Designing an antibody against the HSR domain of mouse autoimmune regulator

The surface this antibody covers is a mostly helical patch on the HSR domain of mouse autoimmune regulator. Hydrophobic side chains from near both ends of the domain meet at its center, and charged residues line its rim. The binder is an Fv, made of the variable domains of a heavy chain (HC) and a light chain (LC).

Target sequence: MAGGDGMLRRLLRLHRTEIAVAIDSAFPLLHALADHDVVPEDKFQETLRLKEKEGCPQAFHALLSWLLTRDSGAILDFWRILFKDYNLERYSRLHSILDGFPKDVD

Starting design: VH: QVQLVQSGAEVKKPGSSVKVSCKASGYIFLFYNIHWVRQAPGQGLEWMGIIKILWEKTYYNQRFKGRVTITADESTSTAYMELSSLRSEDTAVYYCARILIYRNYLDYWGQGTLVTVSS VL: DIVMTQTPLSLSVTPGQPASISCRSSQSLLDSSGINLLHWYLQKPGQSPQLLIYKASNRFSGVPDRFSGSGSGTDFTLKISRVEAEDVGVYYCMQGLQLPFTFGQGTKLEIK

Predicted complex (target, then binder):
């Protein structure tokens, strides 16, 4: 796992639940993922339905679990979108998750 | 431990180019931006530019008028700064330094690379 | 560009005595959340700069508590409560509010 794509997938798998708990609203993260074609329309609607039924953290845990089955390009695009300024502003818990990353991945 | 290890000193002639490397280790390269800062002998610090590695975006200090090119190679965790059309005023120590992608302060610096431009 | 002005440019201090360095910016360094994006660095002789204080008043990891920062908006101060021999070097303030990042001219601290 020398490249960034393998590392990014393992990092997502390791932190999936922690990230999902940080996402307490579907907007703007889910909508941004759809805008960039990371999440197709049917998955977008499925995630919204699950959010109404089970709550936002559970819906995002399921979405991230699905994302882990996607190709490396989708994983990279997810990280690029997650850490956009407007998502970091909206989901302040992501700051502590990001601060913790540099020490855990070797 | 976080390390930024730069390439060795260089002596260059006016009009030529120099490319300085900055090898990162001990952290997730993609999640930090790399900045380049230089310091002429006996002078203060001058910010040159940034690469936001995750998004592959660069921004440059306009004082360099397009003479600076900053790149990164994720597979080797290495950032590069190339300065072209060298002048004697470009004699300086060149530093790389990192910032976490949502922050705006440089937390770790490379050891510096002396570039001497002599006519 | 935001102009950063440090005073004094040179400071000679007897060991154990306090030191104070002022930094003034040409415009406010408060971001939209009310946080001062002013940072202090020390460059010891022959070394790279190292972070001391970030966001005006927060000590970076490993920085002794004799270093403190204060101020807001356009006026900032770095204080060393008791100067030690290891504190010699050049102190720089830097604004992180907008690109290009800009530094003060530096304050050289020497031991008397």
């Amino acid at each position: 796992m020398a490249g960034g794509d393998g590392m990014l997938r393992r990092l997502l798998r390791l932190h999936r639940t922690e990230i999902a708990v940080a996402i307490d609203s579907a907007f703007p993260l889910l909508h941004a993922l759809a805008d960039h074609d990371v999440v197709p329309e049917d998955k977008f609607q499925e995630t919204l339905r699950l959010k109404e039924k089970e709550g936002c953290p559970q819906a995002f845990h399921a979405l991230l679990s699905w994302l882990l089955t996607r190709d490396s390009g989708a994983i990279l695009d997810f990280w690029r979108i997650l850490f956009k300024d407007y998502n970091l502003e909206r989901y302040s818990r992501l700051h502590s998750i990001l601060d913790g990353f540099p020490k855990d991945v070797d | 431990q976080v390390q930024l290890v730069q390439s060795g000193a260089e002596v260059k002639k006016p009009g030529s180019s120099v490319k300085v490397s900055c090898k990162a280790s001990g952290y997730i390269f993609l999640f930090y931006n790399i900045h380049w800062v230089r310091q002429a002998p006996g002078q203060g610090l001058e910010w040159m530019g940034i690469i936001k590695i995750l998004w592959e975006k660069t921004y440059y200090n306009q004082r360099f008028k397009g003479r600076v090119t900053i790149t990164a190679d994720e597979s080797t965790s290495t950032a590069y700064m190339e300065l072209s059309s060298l002048r004697s005023e470009d004699t300086a120590v060149y530093y790389c330094a990192r910032i976490l992608i949502y922050r705006n302060y440089l937390d770790y610096w490379g050891q510096g690379t002396l570039v001497t431009v002599s006519s | 560009d935001i102009v950063m002005t440090q005073t004094p440019l040179s400071l000679s201090v007897t060991p154990g005595q306090p030191a104070s360095i002022s930094c003034r910016s040409s415009q406010s360094l408060l971001d939209s959340s009310g946080i001062n994006l002013l940072h202090w660095y020390l460059q010891k002789p022959g070394q790279s700069p190292q972070l001391l204080i970030y966001k005006a008043s927060n000590r970076f990891s490993g920085v002794p508590d004799r270093f403190s920062g204060s101020g807001s908006g356009t006026d900032f101060t770095l204080k060393i409560s008791r100067v030690e021999a290891e504190d010699v070097g050049v102190y720089y303030c830097m604004q992180g509010l907008q690109l290009p990042f800009t530094f003060g001219q530096g304050t050289k601290l020497e031991i008397k």

Binder residues always carry HC or LC, and residues without a prefix belong to the target. Numbering is sequential along each chain and follows no antibody scheme. All structures and outcomes here are model predictions, untested by experiment.

At the start, HC I28, HC L30 and HC F31 in CDR-H1 lie on the hydrophobic center. CDR-H2 meets R80 and F83, while CDR-H3 covers the area around L98 and D99. Each mutant is made from the best design so far, called the working design, and compared with it.

What does HC Y27L do, given that this CDR-H1 tyrosine only grazes P102? The mutant ranks about the same and is not kept. Leucine makes the same glancing contact, which suggests that the aromatic ring contributes little here.

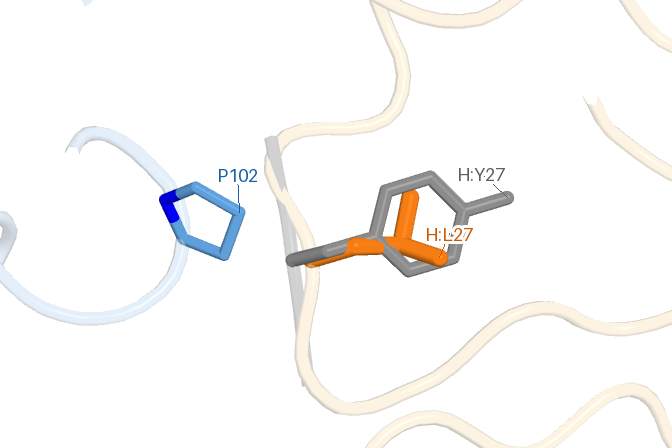
HC Y27L beside target P102, with the old side chain in gray, the new one in orange and the target in blue. Each close-up shows one of several predicted models, with close polar atoms joined by dashes; the text counts only contacts that most of the models share.

How does HC R103K fare in CDR-H3, where the arginine forms a salt bridge with D99? It is predicted to be harmless but brings no gain, so arginine stays. Lysine also pairs with D99, and either positive group seems to serve.

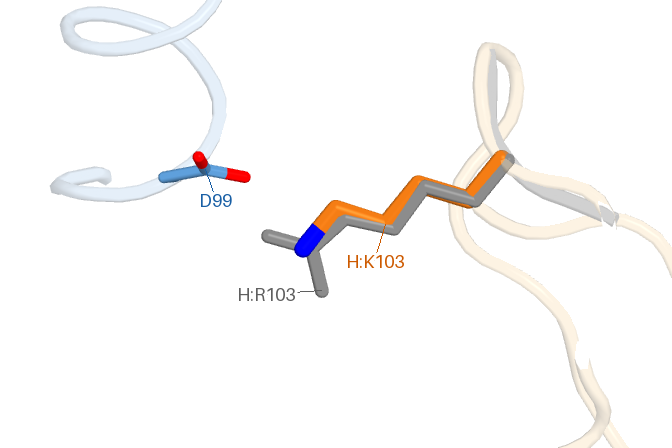
HC R103K with target D99.

What about HC W55F, at a CDR-H2 tryptophan that rests against R80 and F83 and hydrogen-bonds to the backbone of R80? This mutant ranks worse. Phenylalanine still touches R80 but loses both F83 and the hydrogen bond. Its ring is smaller and has no NH to donate, which probably costs more than is recovered by a new bond from HC Y102 to the backbone of H95.

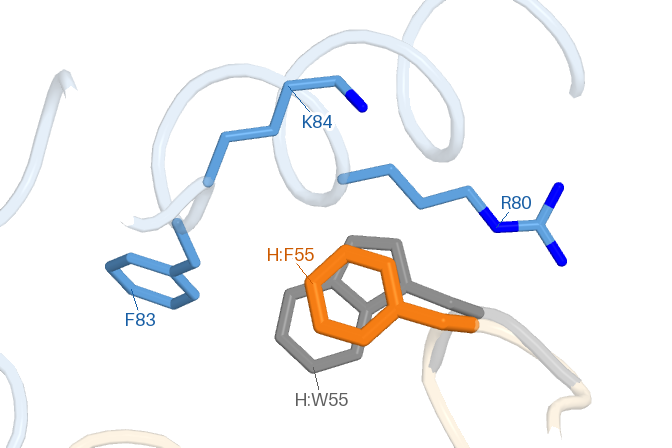
HC W55F with target R80, F83 and K84.

What happens when HC L100R replaces a CDR-H3 leucine that lies against L98? The calculation disfavors it. Arginine keeps the L98 contact, hydrogen-bonds to H95 and forms a salt bridge with D99. However, HC Y102 gives up its packing on H95 and L98 and its bond to D99, shifting toward F83 and K84. The new polar contacts may not repay that rearrangement, or the cost of putting a charge beside a hydrophobic patch.

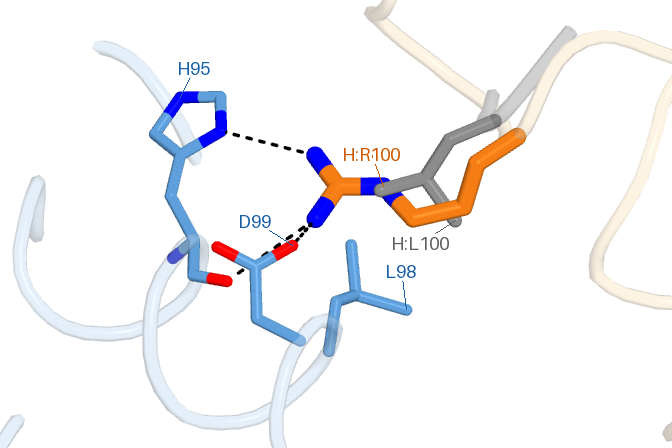
HC L100R among target H95, L98 and D99.

How does the design respond to HC E56G/K57T/I99R/R103E? Beforehand, HC E56 forms a salt bridge with R80 and HC R103 with D99, while the other two have no stable target contact. The ranking hardly moves, and the working design stands. Both bridges vanish and none of the new residues engages the target steadily. These charge pairs therefore look dispensable, although opposing effects could be hidden within the group.

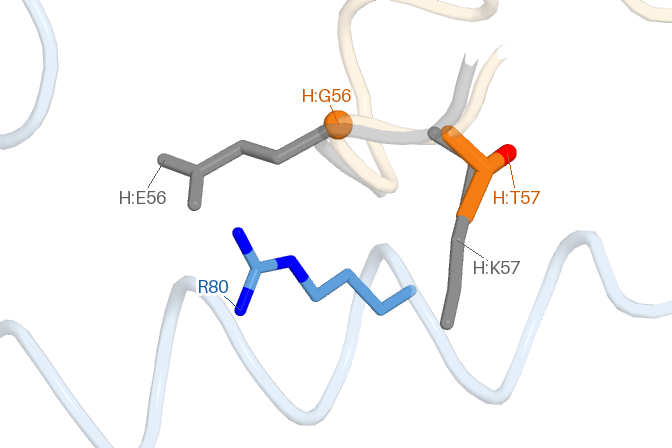
HC E56G/K57T near target R80.

Does LC S33K matter, at a CDR-L1 serine with no lasting contact with the target? It ranks slightly better and becomes the working design. The lysine just reaches E89, so a weak attraction between opposite charges at the rim is a plausible reason.

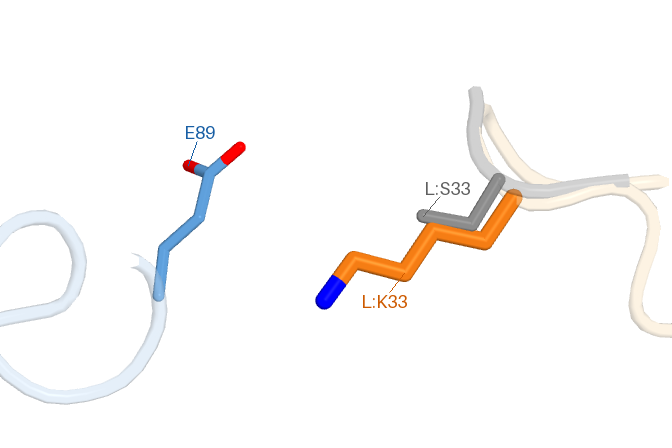
LC S33K with target E89.

What follows from HC Y102H, where the CDR-H3 tyrosine lies against H95, L98 and D99 and hydrogen-bonds to D99? The mutation is predicted to be helpful and is carried forward. Histidine sits against L88 and H95, without the bond to D99. A smaller residue may fit this part of the loop more comfortably, though the contacts alone do not explain the gain.

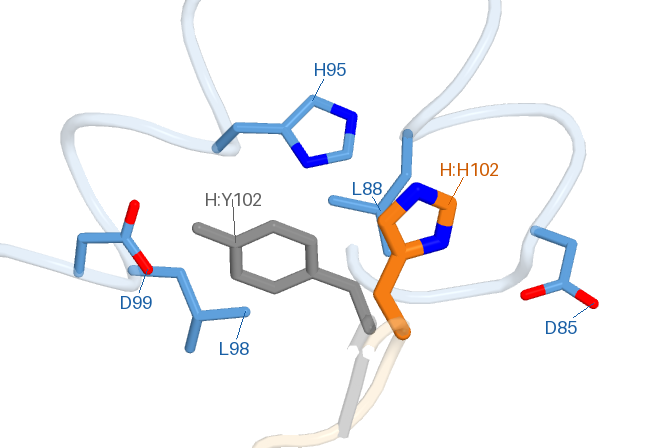
HC Y102H with target D85, L88, H95, L98 and D99.

What is the effect of HC F31R, at a phenylalanine surrounded by L8, L11, W79, F83, L98 and F101? The mutant ranks far worse, and the antibody can no longer be placed reliably on the target. The likely reason is that this hydrophobic pocket suits a flat nonpolar ring and offers no partner for a buried charge.

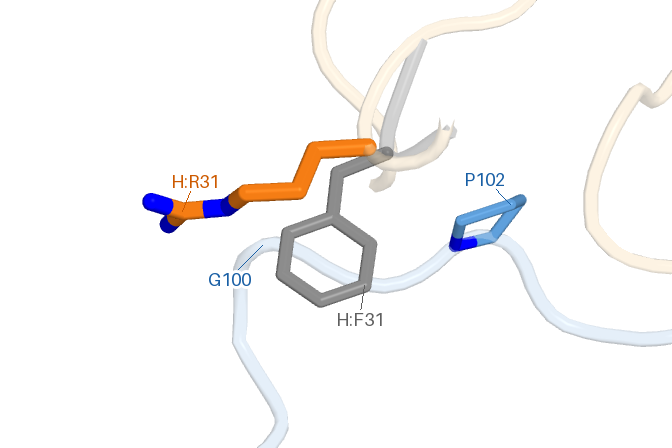
HC F31R with target G100 and P102.

Where does HC I99A/R103K combined with LC F60A/Q98R land? Of the residues replaced, only HC R103 holds a steady contact, its salt bridge with D99. The calculation is indifferent, and the set is left behind. Lysine preserves the bridge and the other new residues stay off the target. Small shifts elsewhere, such as HC Y32 meeting P102 and HC I28 leaving M7, bring no net benefit.

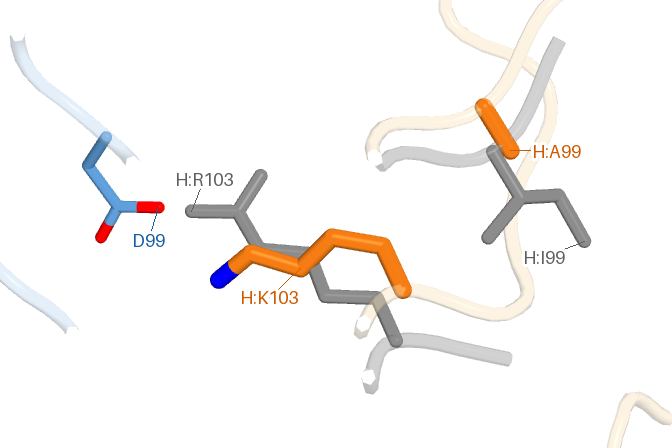
HC I99A/R103K with target D99.

And HC K57E/I101L/R103K together with LC L99Y? Here HC I101 touches F83 and L98, HC R103 pairs with D99, and the other two make no stable contact. This combination is disfavored. The new leucine and lysine keep their predecessors' partners, so the contacts offer no clear explanation. HC R103K is neutral alone, which points toward the other mutations without singling one out.

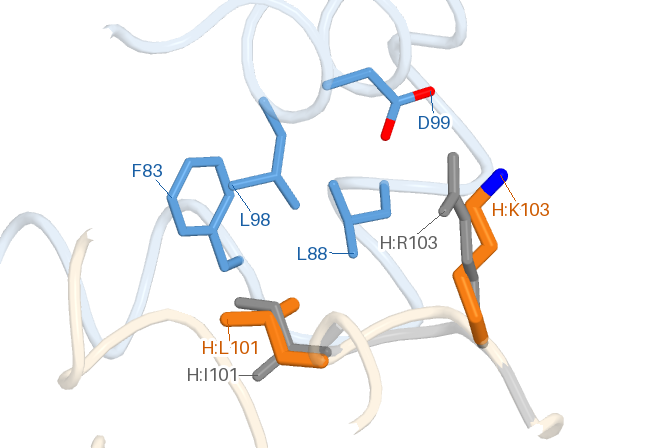
HC I101L/R103K with target F83, L88, L98 and D99.

What comes of HC H102G/R103K with LC D31S/F60A? HC H102 rests on L88 and H95 and HC R103 bridges to D99, while neither LC residue engages the target. The mutant ranks slightly better, and all four mutations enter the working design. HC G102 now only skims L88 and H95, HC K103 brushes H95 and lacks the bridge, and LC K33 settles against E89. A large side chain is apparently unnecessary at HC position 102, but no single mutation can take the credit.

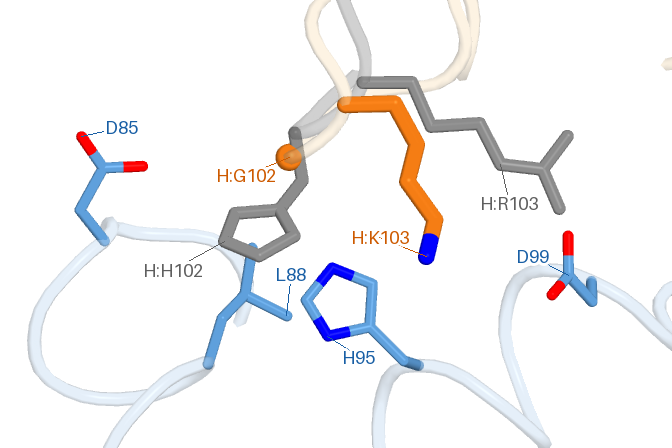
HC H102G/R103K with target D85, L88, H95 and D99.

How does HC I28T/E56T/I101L/G102H compare? HC I28 lies against M7, L11, F101 and P102, and HC I101 against L98, while HC E56 is in faint contact with R80 and HC G102 with L88 and H95. The calculation strongly disfavors the set. Threonine only grazes M7, F101 and V105, although HC H102 and HC K103 gain polar bonds to D99. Lost hydrophobic packing in CDR-H1 is a reasonable suspect, but this mutant does not isolate it.

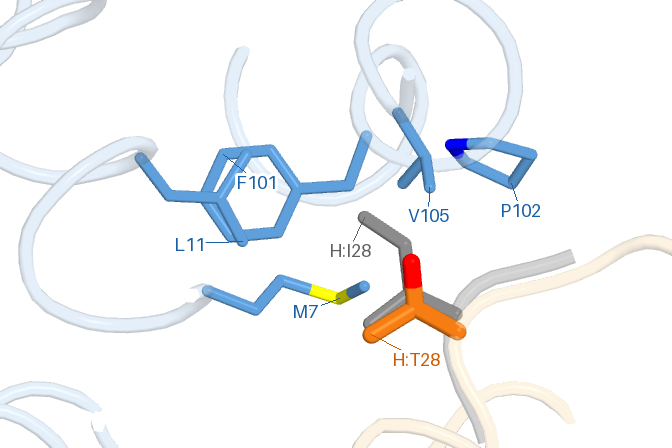
HC I28T with target M7, L11, F101, P102 and V105.

What if HC I28M alone replaces that isoleucine on M7, L11, F101 and P102? The result is about level, and isoleucine is retained. Methionine keeps those partners and extends to K103 and V105. Another hydrophobic side chain seems able to do the job, with no reward for the extra reach.

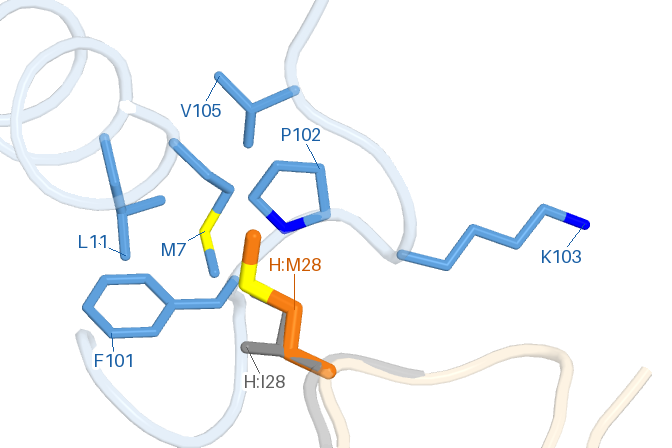
HC I28M with target M7, L11, F101, P102, K103 and V105.

What does HC I28T do by itself to the same isoleucine and its hydrophobic contacts? It is predicted to be harmful. Threonine has no stable contact, and the antibody sits differently on the target, probably because a shorter, polar side chain cannot hold this patch. The drop is smaller than in the four-mutation set containing it, so the other mutations there may add to the damage.

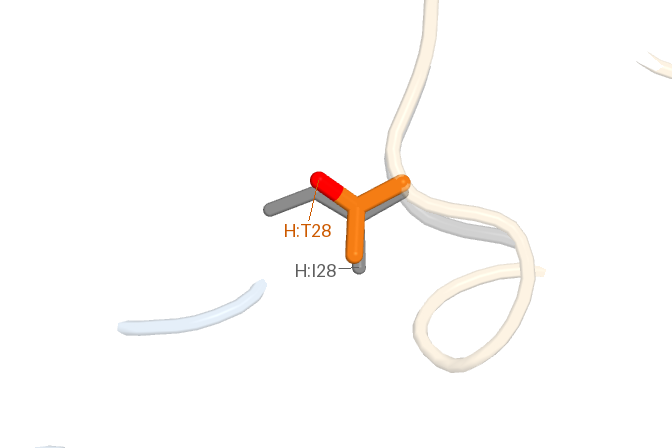
HC I28T, with the earlier binder superimposed on the mutant's pose.

Does HC K103H change anything, now that the lysine only brushes H95? The mutant ranks about the same and is not adopted. Histidine hydrogen-bonds to D99, another sign that a polar link from this position has little influence.

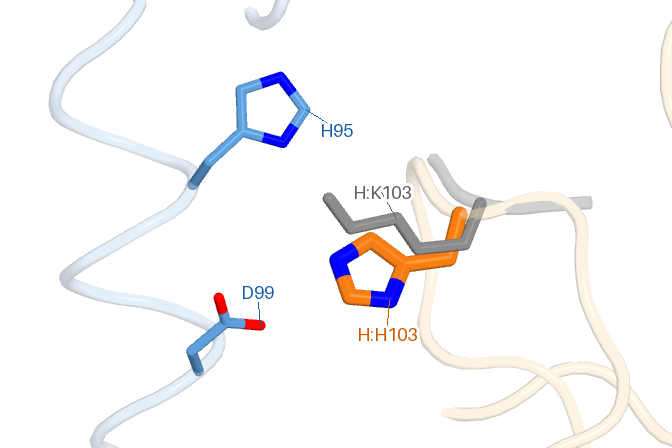
HC K103H beside target H95 and D99.

How is HC L30D received, at the CDR-H1 leucine that leans on L8? It ranks worse. Aspartate forms a salt bridge with R80 instead, and the antibody takes up a different position. The charge pair appears to be a poor exchange for the nonpolar contact and the original fit.

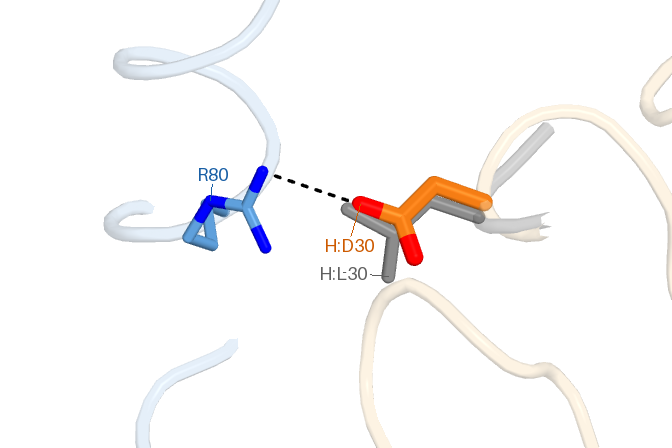
HC L30D with target R80.

What does HC L30W make of that same leucine's place against L8? The mutation is predicted to be very harmful, and no dependable arrangement of the complex emerges. Tryptophan is hydrophobic but much bulkier, so the site probably limits size as well as polarity.

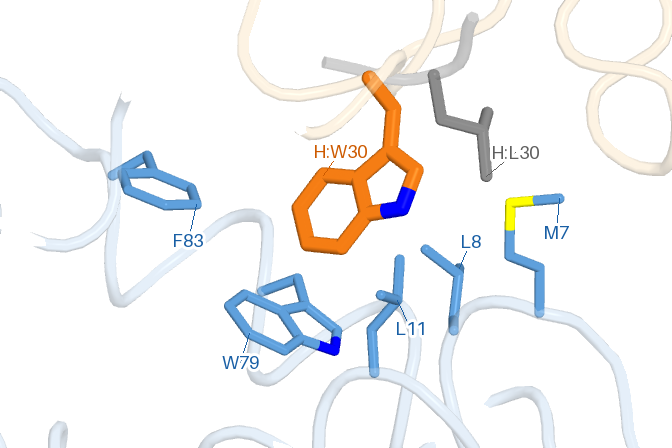
HC L30W with target M7, L8, L11, W79 and F83.

Where does HC I28L/K103R with LC S31N/K33R rank? HC I28 sits on its patch around L11 and F101, HC K103 is just within reach of H95, LC K33 touches E89, and LC S31 has no steady partner. The mutant comes out about even and is not kept. Leucine leaves M7 but holds the rest of the patch and adds K103 and V105. HC R103 bridges to D99 and LC R33 to E89, so once more extra salt bridges at the rim come without a net gain.

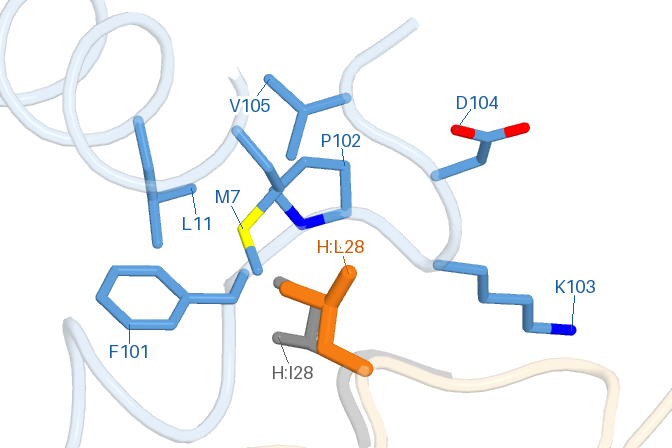
HC I28L with nearby target residues, including M7, L11, F101 and P102.

What is the result of HC Y27D, at a tyrosine that now lightly touches K103? It is disfavored by the calculation. Aspartate gains a salt bridge and a backbone hydrogen bond with K103, and HC G26 bonds to the backbone of K103 and D104. Meanwhile HC I28 loses M7, HC W55 loses its bond to R80, and HC I101 loses L98. The new attraction at the edge may draw the antibody away from more valuable contacts.

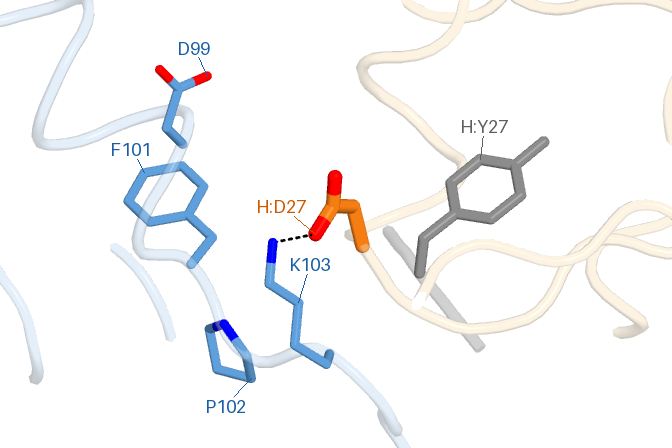
HC Y27D with target D99, F101, P102 and K103.

Which design is best overall? It is the one carrying HC Y102G/R103K and LC D31S/S33K/F60A relative to the start. It ranks far better than the starting design, and its interface is predicted with confidence.

Final design: VH: QVQLVQSGAEVKKPGSSVKVSCKASGYIFLFYNIHWVRQAPGQGLEWMGIIKILWEKTYYNQRFKGRVTITADESTSTAYMELSSLRSEDTAVYYCARILIGKNYLDYWGQGTLVTVSS VL: DIVMTQTPLSLSVTPGQPASISCRSSQSLLSSKGINLLHWYLQKPGQSPQLLIYKASNRASGVPDRFSGSGSGTDFTLKISRVEAEDVGVYYCMQGLQLPFTFGQGTKLEIK

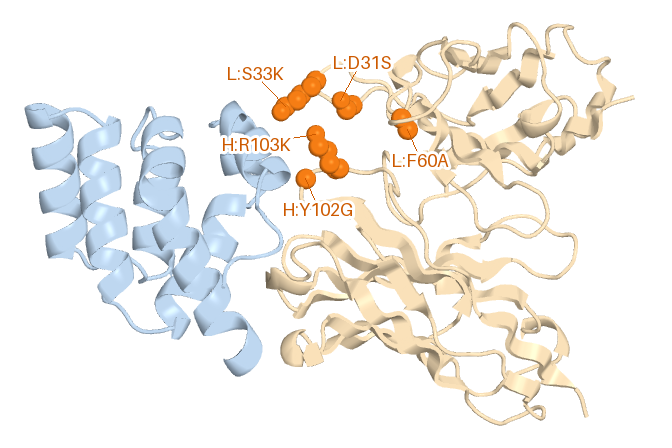
The whole final complex, with the target in pale blue, the binder in pale orange and the side chains that differ from the start as orange spheres.

What, then, does this target want from a binder? Above all, the predictions favor well-fitted hydrophobic side chains in CDR-H1. HC F31 fills the pocket formed by L8, L11, W79, F83, L98 and F101. HC position 30 suits a medium nonpolar residue such as leucine against L8. HC position 28 takes isoleucine or methionine, and apparently leucine too. Around this center, HC W55 supplies both a broad ring and a hydrogen bond at R80 and F83, while HC L100 and HC I101 cover L98.

At the rim, the predictions favor a residue smaller than tyrosine at HC position 102 and, slightly, a lysine at LC position 33 near E89. HC position 103 accepts several side chains. The changes to avoid are polar or charged residues at the hydrophobic contacts, excess bulk at HC position 30, and new salt bridges that come at the expense of the existing packing.